Designing an antibody Fv against bacterial PhnA

The site on PhnA poses a problem of mixed chemistry: its loops and strands interleave hydrophobic side chains with lysines and exposed backbone. An antibody has to cover the greasy parts while leaving charges and polar groups with either a partner or access to water. All structures and outcomes here come from a structural model, so they are plausible predictions that no experiment has checked.

Target sequence: MEPRDASGHILQDGDSVTLAKDLKVKGMPKVLKRGETLKNIKVESDTSIECKIGKSTISVIAAFVKKKK

Starting design: VH: QVQLQQSGAELVRPGASVTLSCKASGYSIIGSAVHWVKQTPVHGLEWIGTIVIIYGLTAYNQKFKGKAILTAGKSSSTAYMELRSLTSEDSAVYYCTGKAGEEIYWGQGTLVTVSA VL: DVVMTQTPLSLPVSLGDQASISCRSSQSLLDDDGDNQLHWYLQKPGQSPNLLIYKASNRASGVPDRFSGSGSGTDFTLKISRVEAEDLGVYFCSQTFELPLTFGGGTKLEIK

Folding the sequences together gives this model.
């Protein structure tokens, strides 16, 4: 089963995503705030994706991101 | 009244694993990022990683990916960090830190000593 | 990675002196909201870091007004107008603009 974004769109390796707009989280680094793009993702599991930013690796539940066109 | 209370000092053998805890009180851990930081005299303060429960998000400094595993318990308001395959390089003071409102709070630190 | 460079490494002072600590980042820390994601901490001996200044210039709760932060973009300054004994310790700047989060190397404020 492939992971689906907050709107139900299938996420695939190479996609770009943004974090879901309606969730407000205190103490987020600027690069992870609303409106920022995570590029060139990798599918990690049927519910999660992974993204590298410089010398950092981010994993997030797919249902909490939105696929960018 | 905001507090991050960390677990006590650890004396462990090389090759073992240890799990450190960081319990939040006075604010909601669910809506906040929790960061983990290593302090040594040689390298100073180094960011290990961040956990954000509401997104199921973990972010790791590449240097510590595979060494550190971040988890959390919503109902217990506690963040956890497992340090795996310990070596003398892992001996340090480890902090958790988080934000409540505009203020940034740090736990008191946990000393980990890895000794044969 | 954003490199945070603090100067000086050691700052000997007499009580009552003004002190000034510099923090320089390898890239701008000014975000789209107009906030500099740069923070100052004091770590007293045997203690964890304690927040002094957030977003370059805002004093944290309970921090005396003799502490002030200034600067924008890549160059930031922490000033102490009249040093008191309780101000002694190691000062760190940190950035929360980009991952990995990074810290300055520290400035030890000590009595001459």
């Amino acid at each position: 089963m492939e992971p689906r974004d907050a709107s139900g769109h299938i996420l695939q390796d190479g996609d770009s995503v943004t974090l879901a707009k309606d969730l407000k989280v205190k103490g987020m680094p600027k690069v992870l705030k609303r409106g920022e793009t995570l590029k060139n993702i990798k599918v990690e599991s049927d519910t999660s994706i992974e993204c590298k930013i410089g010398k950092s690796t981010i994993s997030v539940i797919a249902a909490f991101v939105k696929k960018k066109k | 009244q905001v507090q991050l209370q960390q677990s006590g000092a650890e004396l462990v053998r090389p090759g073992a694993s240890v799990t450190l805890s960081c319990k939040a009180s006075g604010y909601s851990i669910i809506g906040s990022a929790v960061h983990w930081v290593k302090q040594t005299p040689v390298h100073g303060l180094e960011w290990i990683g961040t956990i954000v429960i509401i997104y199921g998000l973990t972010a790791y400094n590449q240097k510590f990916k595979g060494k550190a595993i971040l988890t959390a318990g919503k109902s217990s308001s506690t963040a956890y960090m497992e340090l795996r395959s310990l070596t003398s390089e892992d001996s340090a003071v480890y902090y958790c830190t988080g934000k409540a409102g505009e203020e940034i709070y740090w736990g008191q630190g946990t000393l980990v000593t890895v000794s044969a | 990675d954003v490199v945070m460079t603090q100067t000086p490494l050691s700052l000997p002072v007499s009580l009552g002196d003004q002190a000034s600590i510099s923090c320089r980042s390898s890239q701008s820390l000014l975000d789209d909201d107009g906030d500099n994601q740069l923070h100052w901490y004091l770590q007293k001996p045997g203690q964890s870091p304690n927040l002094l200044i957030y977003k370059a210039s805002n004093r944290a709760s309970g921090v005396p007004d003799r502490f002030s932060g200034s600067g924008s973009g890549t160059d930031f300054t922490l000033k102490i107008s009249r040093v008191e004994a309780e101000d002694l310790g190691v000062y760190f700047c940190s950035q929360t603009f980009e991952l990995p989060l990074t810290f300055g190397g520290g400035t030890k404020l000590e009595i001459k």

Numbering runs sequentially along each chain. Binder residues are marked HC (heavy chain) or LC (light chain), and unmarked residues belong to the target. Each variant is built on, and compared with, the running best, which is initially the starting design.

The first variant changes HC S to Y at position 32, I to V at position 54 and Y to R at position 55, and predicted binding is weaker. In the starting design, HC S32 in CDR-H1 hydrogen-bonds to the K26 backbone. In CDR-H2, HC I54 rests on L23, and HC Y55 covers L19, L23, V25 and F64. The variant has no reliable pose. Arginine seems a poor match for that hydrophobic patch, but the mutations cannot be judged separately.

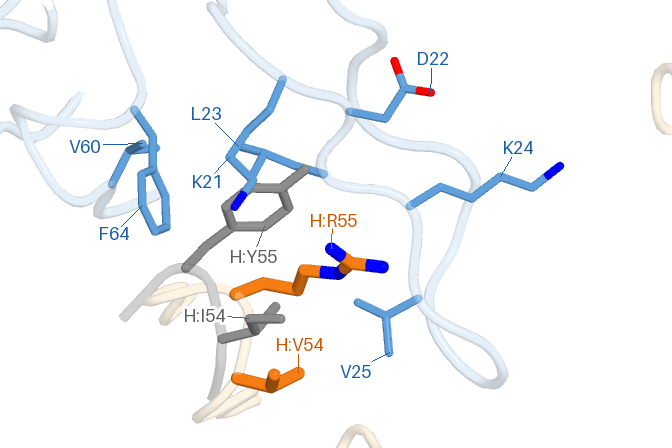
HC Y55R and I54V near target L23, V25 and F64, with old side chains gray, new ones orange and target residues blue. Only one of the repeated predictions is pictured each time, with dashes for its possible hydrogen bonds; the text follows the consensus of the predictions, so the two can differ.

Changing HC S to L at position 32, A to Y at position 33 and T to S at position 58 gives a large predicted loss. HC A33 normally lies against G27 and bonds backbone to backbone with K26, while HC T58 pairs likewise with S59. The model cannot place this variant with confidence. Backbone pairing needs a close approach, which tyrosine in place of alanine may obstruct.

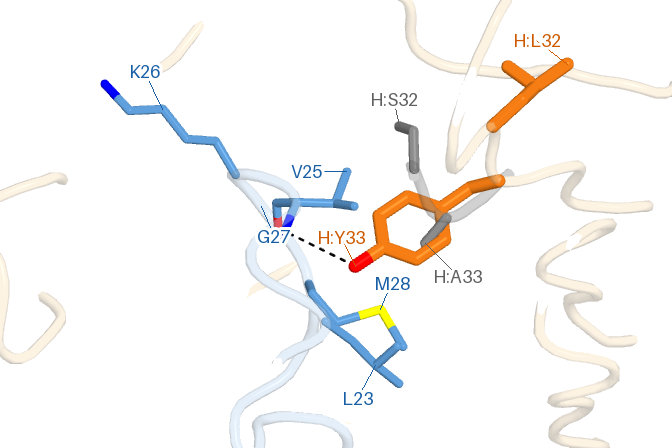
HC A33Y and S32L beside target V25, K26, G27 and M28.

With HC S to Q at position 32, Y to A at position 55 and L to S at position 57, predicted affinity is much lower. Again no dependable pose emerges. HC L57 ordinarily covers I58 and V60, so shrinking it together with HC Y55 probably strips much of the hydrophobic surface from CDR-H2.

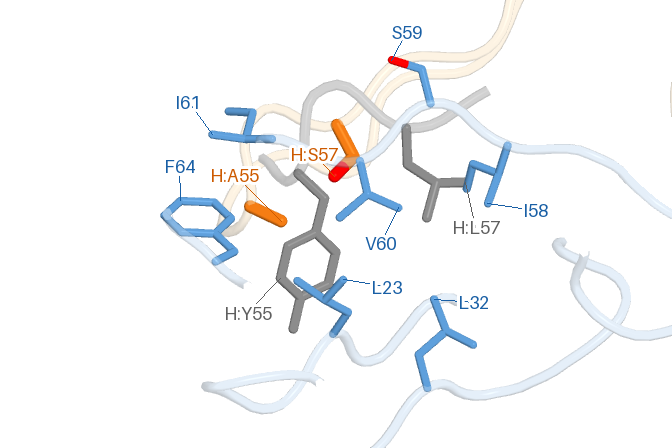
HC Y55A and L57S near target L23, I58, V60 and F64.

On its own, HC S to R at position 32 leaves predicted binding about the same. The hydrogen bond to the K26 backbone disappears, and arginine only grazes V25 and K26. The serine's bond therefore seems dispensable, which suggests that losing it does not by itself explain the earlier losses.

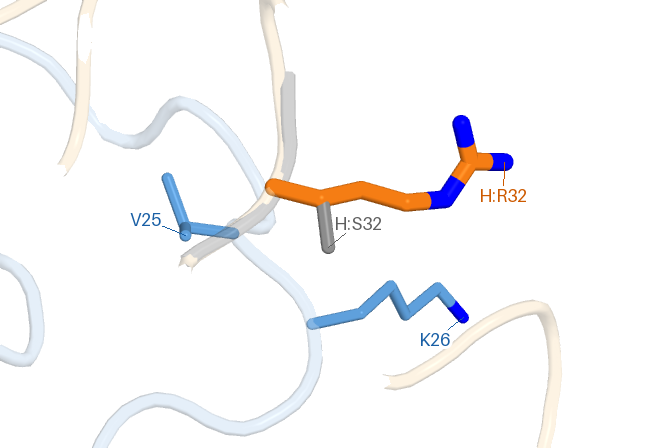
HC S32R beside target V25 and K26.

The mutation of LC L to I at position 99 is computed to be neutral. Both side chains reach from CDR-L3 to P29, V31, L32, S56 and I58. This largely nonpolar surface appears to accept either branching pattern.

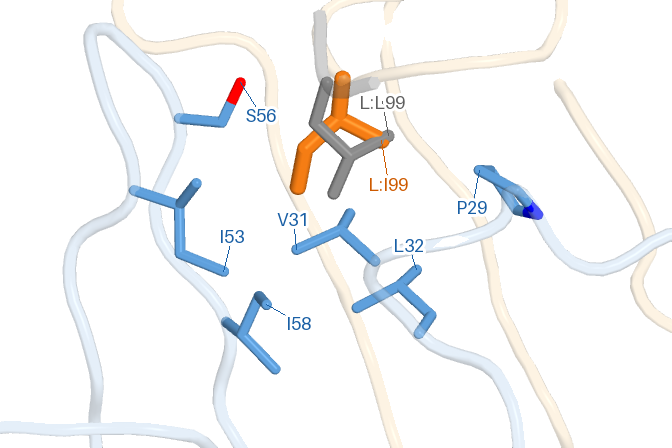
LC L99I among target P29, V31, L32, S56 and I58.

Predicted affinity also holds steady with LC D to E at position 31. The longer CDR-L1 side chain stays against K30 and adds a salt bridge to K33. An exposed ion pair may earn little, since water already solvates both charges well.

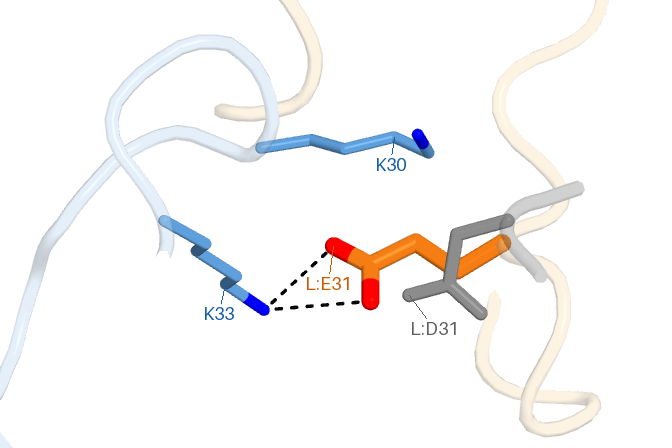
LC D31E with target K30 and K33.

Combining HC G to D at position 31, LC L to I at position 99 and LC P to M at position 100 gives a predicted gain. HC D31 keeps the glycine's backbone bond to K26 and brings a negative charge to a lysine-rich loop. LC M100 lies against K55, where proline only brushed S56. LC I99 keeps its hydrophobic partners but leaves S56. Elsewhere, HC H35 loses its bond to the G27 backbone and HC V52 loses contact with M28. Since the isoleucine was neutral alone, the benefit probably involves the other mutations or the combination. This variant becomes the running best, and all three mutations carry forward.

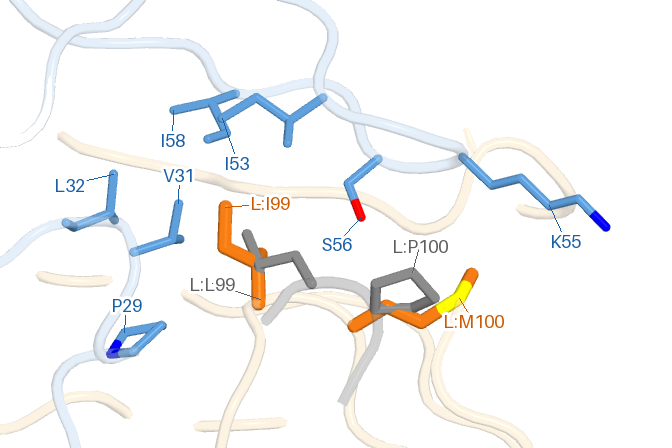
LC L99I and P100M near target V31, L32, K55 and I58.

HC Y to D at position 55 is computed to be strongly unfavorable. In the running best, the tyrosine covers L19, L23, V25, M28 and F64 and hydrogen-bonds to the backbone of K21 and L23. Aspartate makes only glancing contact with I61 and F64. The HC D31 bond to K26 and the HC I54 contact with L23 also go, and new contacts with G27 and M28 do not compensate. A short, charged group presumably cannot replace a ring on this patch.

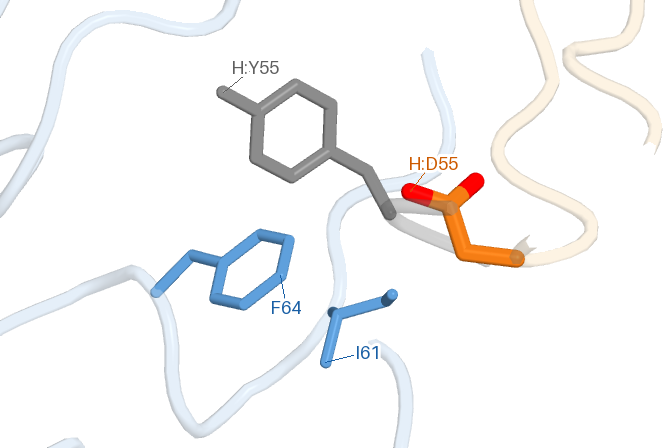
HC Y55D near target I61 and F64, with the old binder laid onto the new pose.

Predicted binding is essentially unchanged by LC D to L at position 32. Neither residue holds a steady contact with the target, so this CDR-L1 position seems peripheral. LC I99 picks up I53 without apparent benefit.

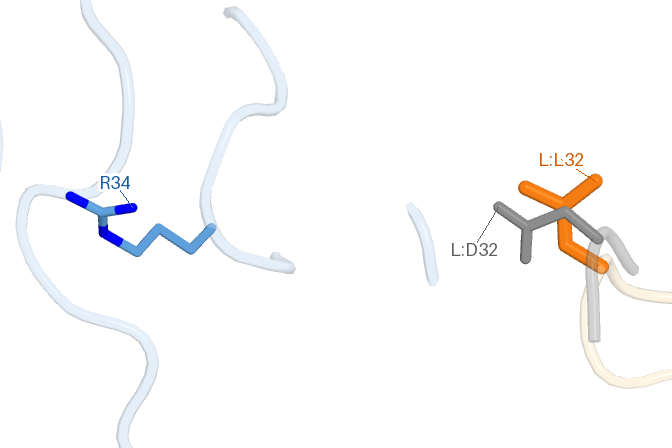
LC D32L with target R34.

A variant with HC K to Y at position 99, LC D to E at position 32 and LC F to I at position 97 shows no clear change in predicted affinity. In CDR-H3, tyrosine contacts K26 as well as the lysine's partner G27. LC E32 skims K30 and K33, LC I97 sits about as loosely by K30 as phenylalanine did, and LC I99 loses V31. Small effects could be cancelling.

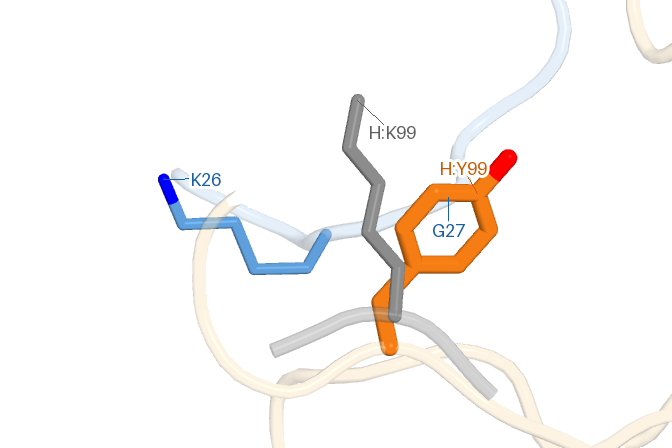
HC K99Y beside target K26 and G27.

LC D to A at position 33 brings neither a predicted gain nor a loss. The position has no persistent target contact before or after, so its charge appears to matter little in this design.

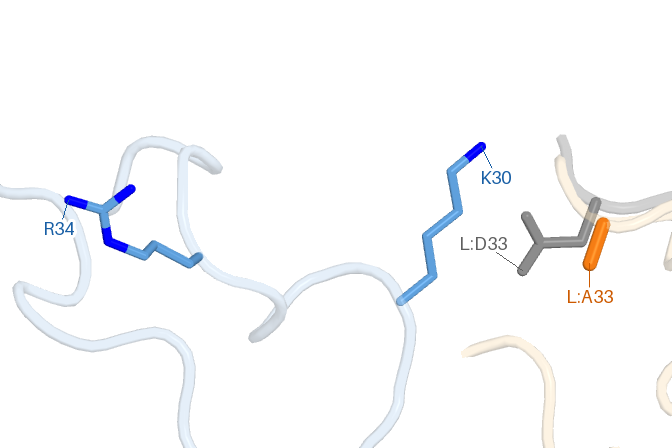
LC D33A with target K30 and R34.

The computed effect of LC E to S at position 98 is likewise negligible. Either side chain only just reaches P29. Elsewhere, HC V52 gains M28 and LC I99 gains I53 while HC L57 leaves L32, a reshuffling with no evident net effect.

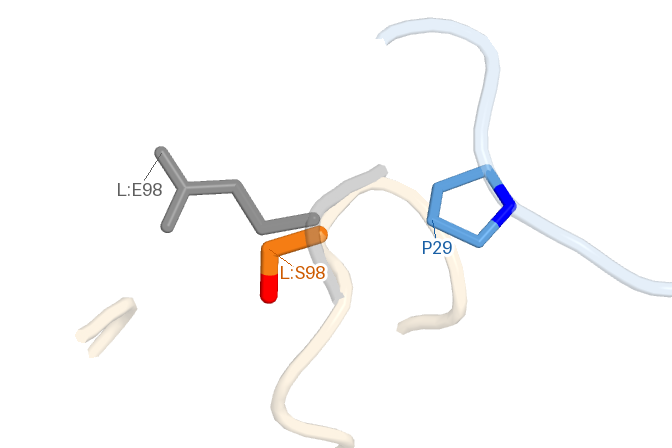
LC E98S beside target P29.

Predicted affinity is lower with HC S to Y at position 32, A to H at position 33 and V to F at position 52. HC Y32 has no steady partner, and HC H33 hardly reaches V25. HC F52 contacts M28 and L32 instead of V25. The backbone bonds from HC positions 31 and 33 to K26 both vanish, suggesting that the added bulk collectively pushes CDR-H1 off the target loop.

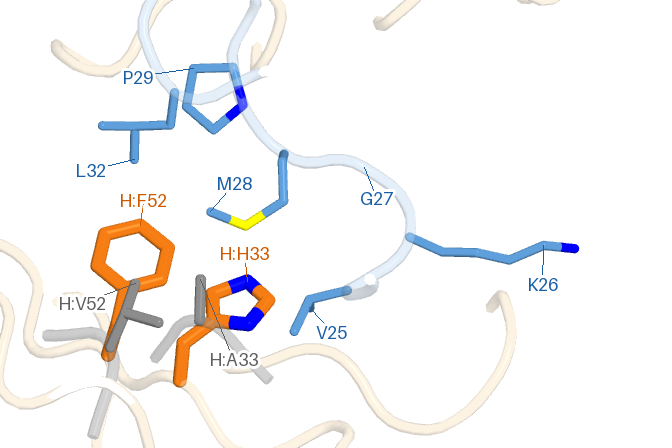
HC V52F and A33H near target V25, K26, G27, M28 and L32.

HC Y to F at position 55 leaves predicted binding at about the same level. Phenylalanine gives up L19 and the hydrogen bonds to K21 and L23, yet still covers L23, V25, M28 and F64. Set beside the aspartate result, this suggests that the ring matters far more than the hydroxyl.

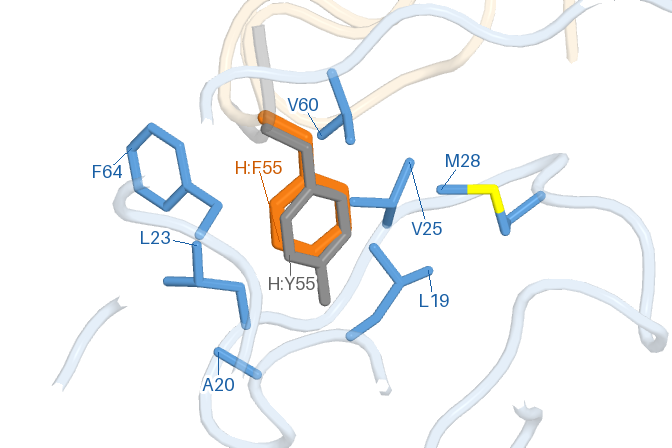
HC Y55F among target L23, V25, M28 and F64.

With HC K to Q at position 99, predicted binding is stronger. Glutamine contacts both K26 and G27, where lysine reached only G27. HC S32 settles against K26, HC H35 regains its bond to G27 and HC V52 regains M28, although contacts with P29, L32 and S56 slip elsewhere. Removing a positive charge beside K26 plausibly helps. Tyrosine also removed it, with no gain in its combined variant, so glutamine's size or polarity may matter too. The mutation is kept in the new running best.

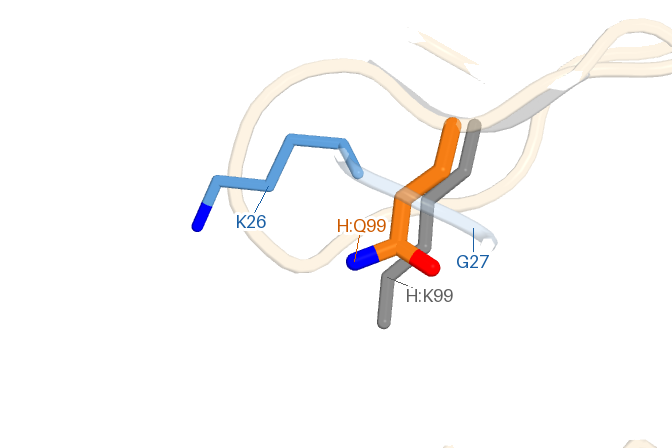
HC K99Q beside target K26 and G27.

On this background, HC Y to D at position 55 again produces a large predicted loss. Aspartate holds only L23, giving up L19, M28, F64 and the tyrosine's hydrogen bonds. HC L57 also leaves V60, and LC F97 loses its backbone bond to K30. The need for a ring on this patch appears to persist.

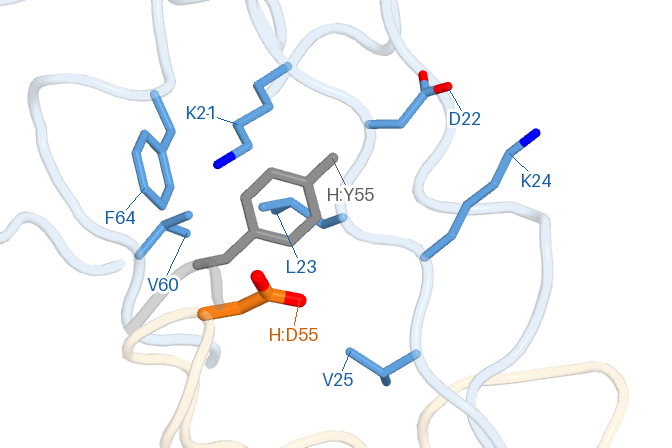
HC Y55D near target K21, L23, V60 and F64.

Together, HC D to Q at position 31, G to S at position 56 and G to D at position 101 are computed to be unfavorable. HC Q31 keeps the backbone bond to K26 but lacks the charge. HC S56 rests against I61 without the glycine's backbone bond, and HC position 101 remains marginal to K26. LC D31 loses its contact with K30, and LC D33 loses a salt bridge to it seen in the running best. Glycine may permit a CDR-H2 backbone shape that serine resists, though this variant does not isolate that effect.

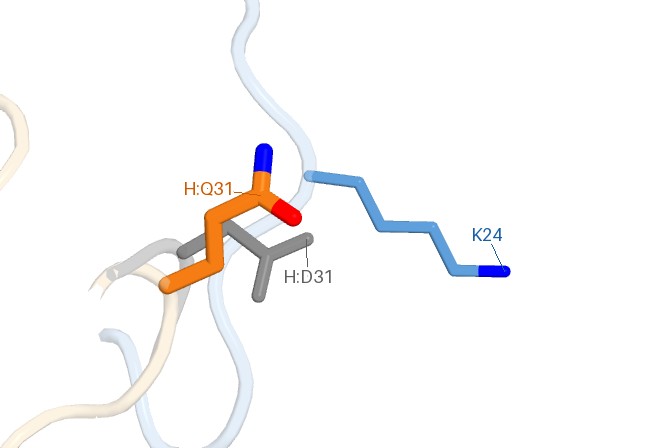
HC D31Q with target K24.

Predicted binding is far weaker with HC S to W at position 32, HC H to L at position 35 and LC D to E at position 32. Tryptophan scarcely meets K26, and leucine cannot make the histidine's bond to G27. The HC D31 bond to K26, the HC A33 contact with G27 and the HC I54 contact with L23 also disappear. New salt bridges, from LC E32 to K30 and from HC K65 to E50, do not offset this. The likely cause is a broadly disturbed fit around CDR-H1, since an earlier running best did without the histidine's bond.

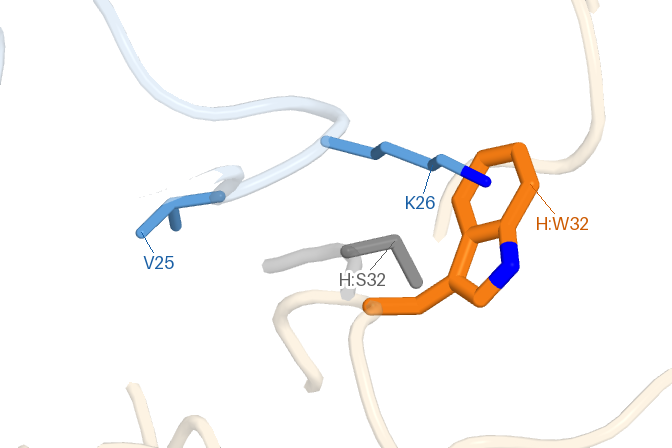
HC S32W beside target V25 and K26.

The best design overall carries HC G31D and K99Q with LC L99I and P100M. Its predicted binding is much stronger than that of the starting design, and its modelled interface is moderately confident.

Final design: VH: QVQLQQSGAELVRPGASVTLSCKASGYSIIDSAVHWVKQTPVHGLEWIGTIVIIYGLTAYNQKFKGKAILTAGKSSSTAYMELRSLTSEDSAVYYCTGQAGEEIYWGQGTLVTVSA VL: DVVMTQTPLSLPVSLGDQASISCRSSQSLLDDDGDNQLHWYLQKPGQSPNLLIYKASNRASGVPDRFSGSGSGTDFTLKISRVEAEDLGVYFCSQTFEIMLTFGGGTKLEIK

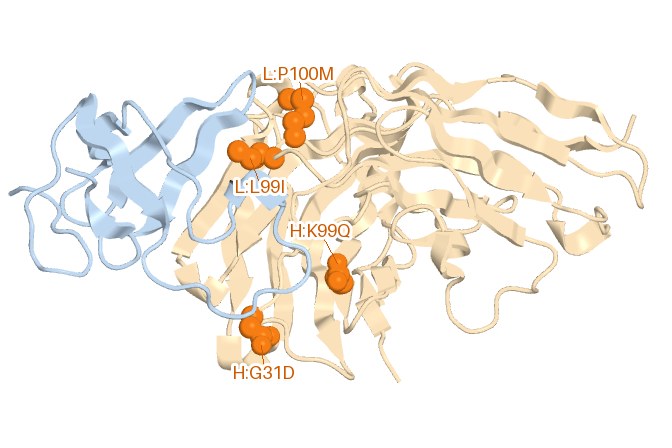
The whole final complex, with the target pale blue, the binder pale orange and side chains that differ from the start as orange spheres.

For this target, the predictions favor hydrophobic cover held in place by backbone pairing. The clearest preference is an aromatic ring, tyrosine or phenylalanine, at HC position 55 over L23, M28 and F64. Aliphatic side chains at HC positions 52, 54 and 57 extend that cover, and leucine or isoleucine at LC position 99 serves V31, L32 and I58. HC G56, T58 and Y60 pair with the backbone of I61, S59 and T57, an arrangement worth preserving.

Around K26 and G27, the predictions favor a close-fitting CDR-H1, with alanine at HC position 33 and histidine at HC position 35, and glutamine over lysine at HC position 99. HC D31 and LC M100 are worth keeping as a pair, as their separate contributions are unknown. LC positions 31 to 33 and 98 tolerate the single changes tried, and extra salt bridges there show no clear reward. Avoid a small or charged residue at HC position 55, and avoid combinations that crowd CDR-H1 away from the K26 loop.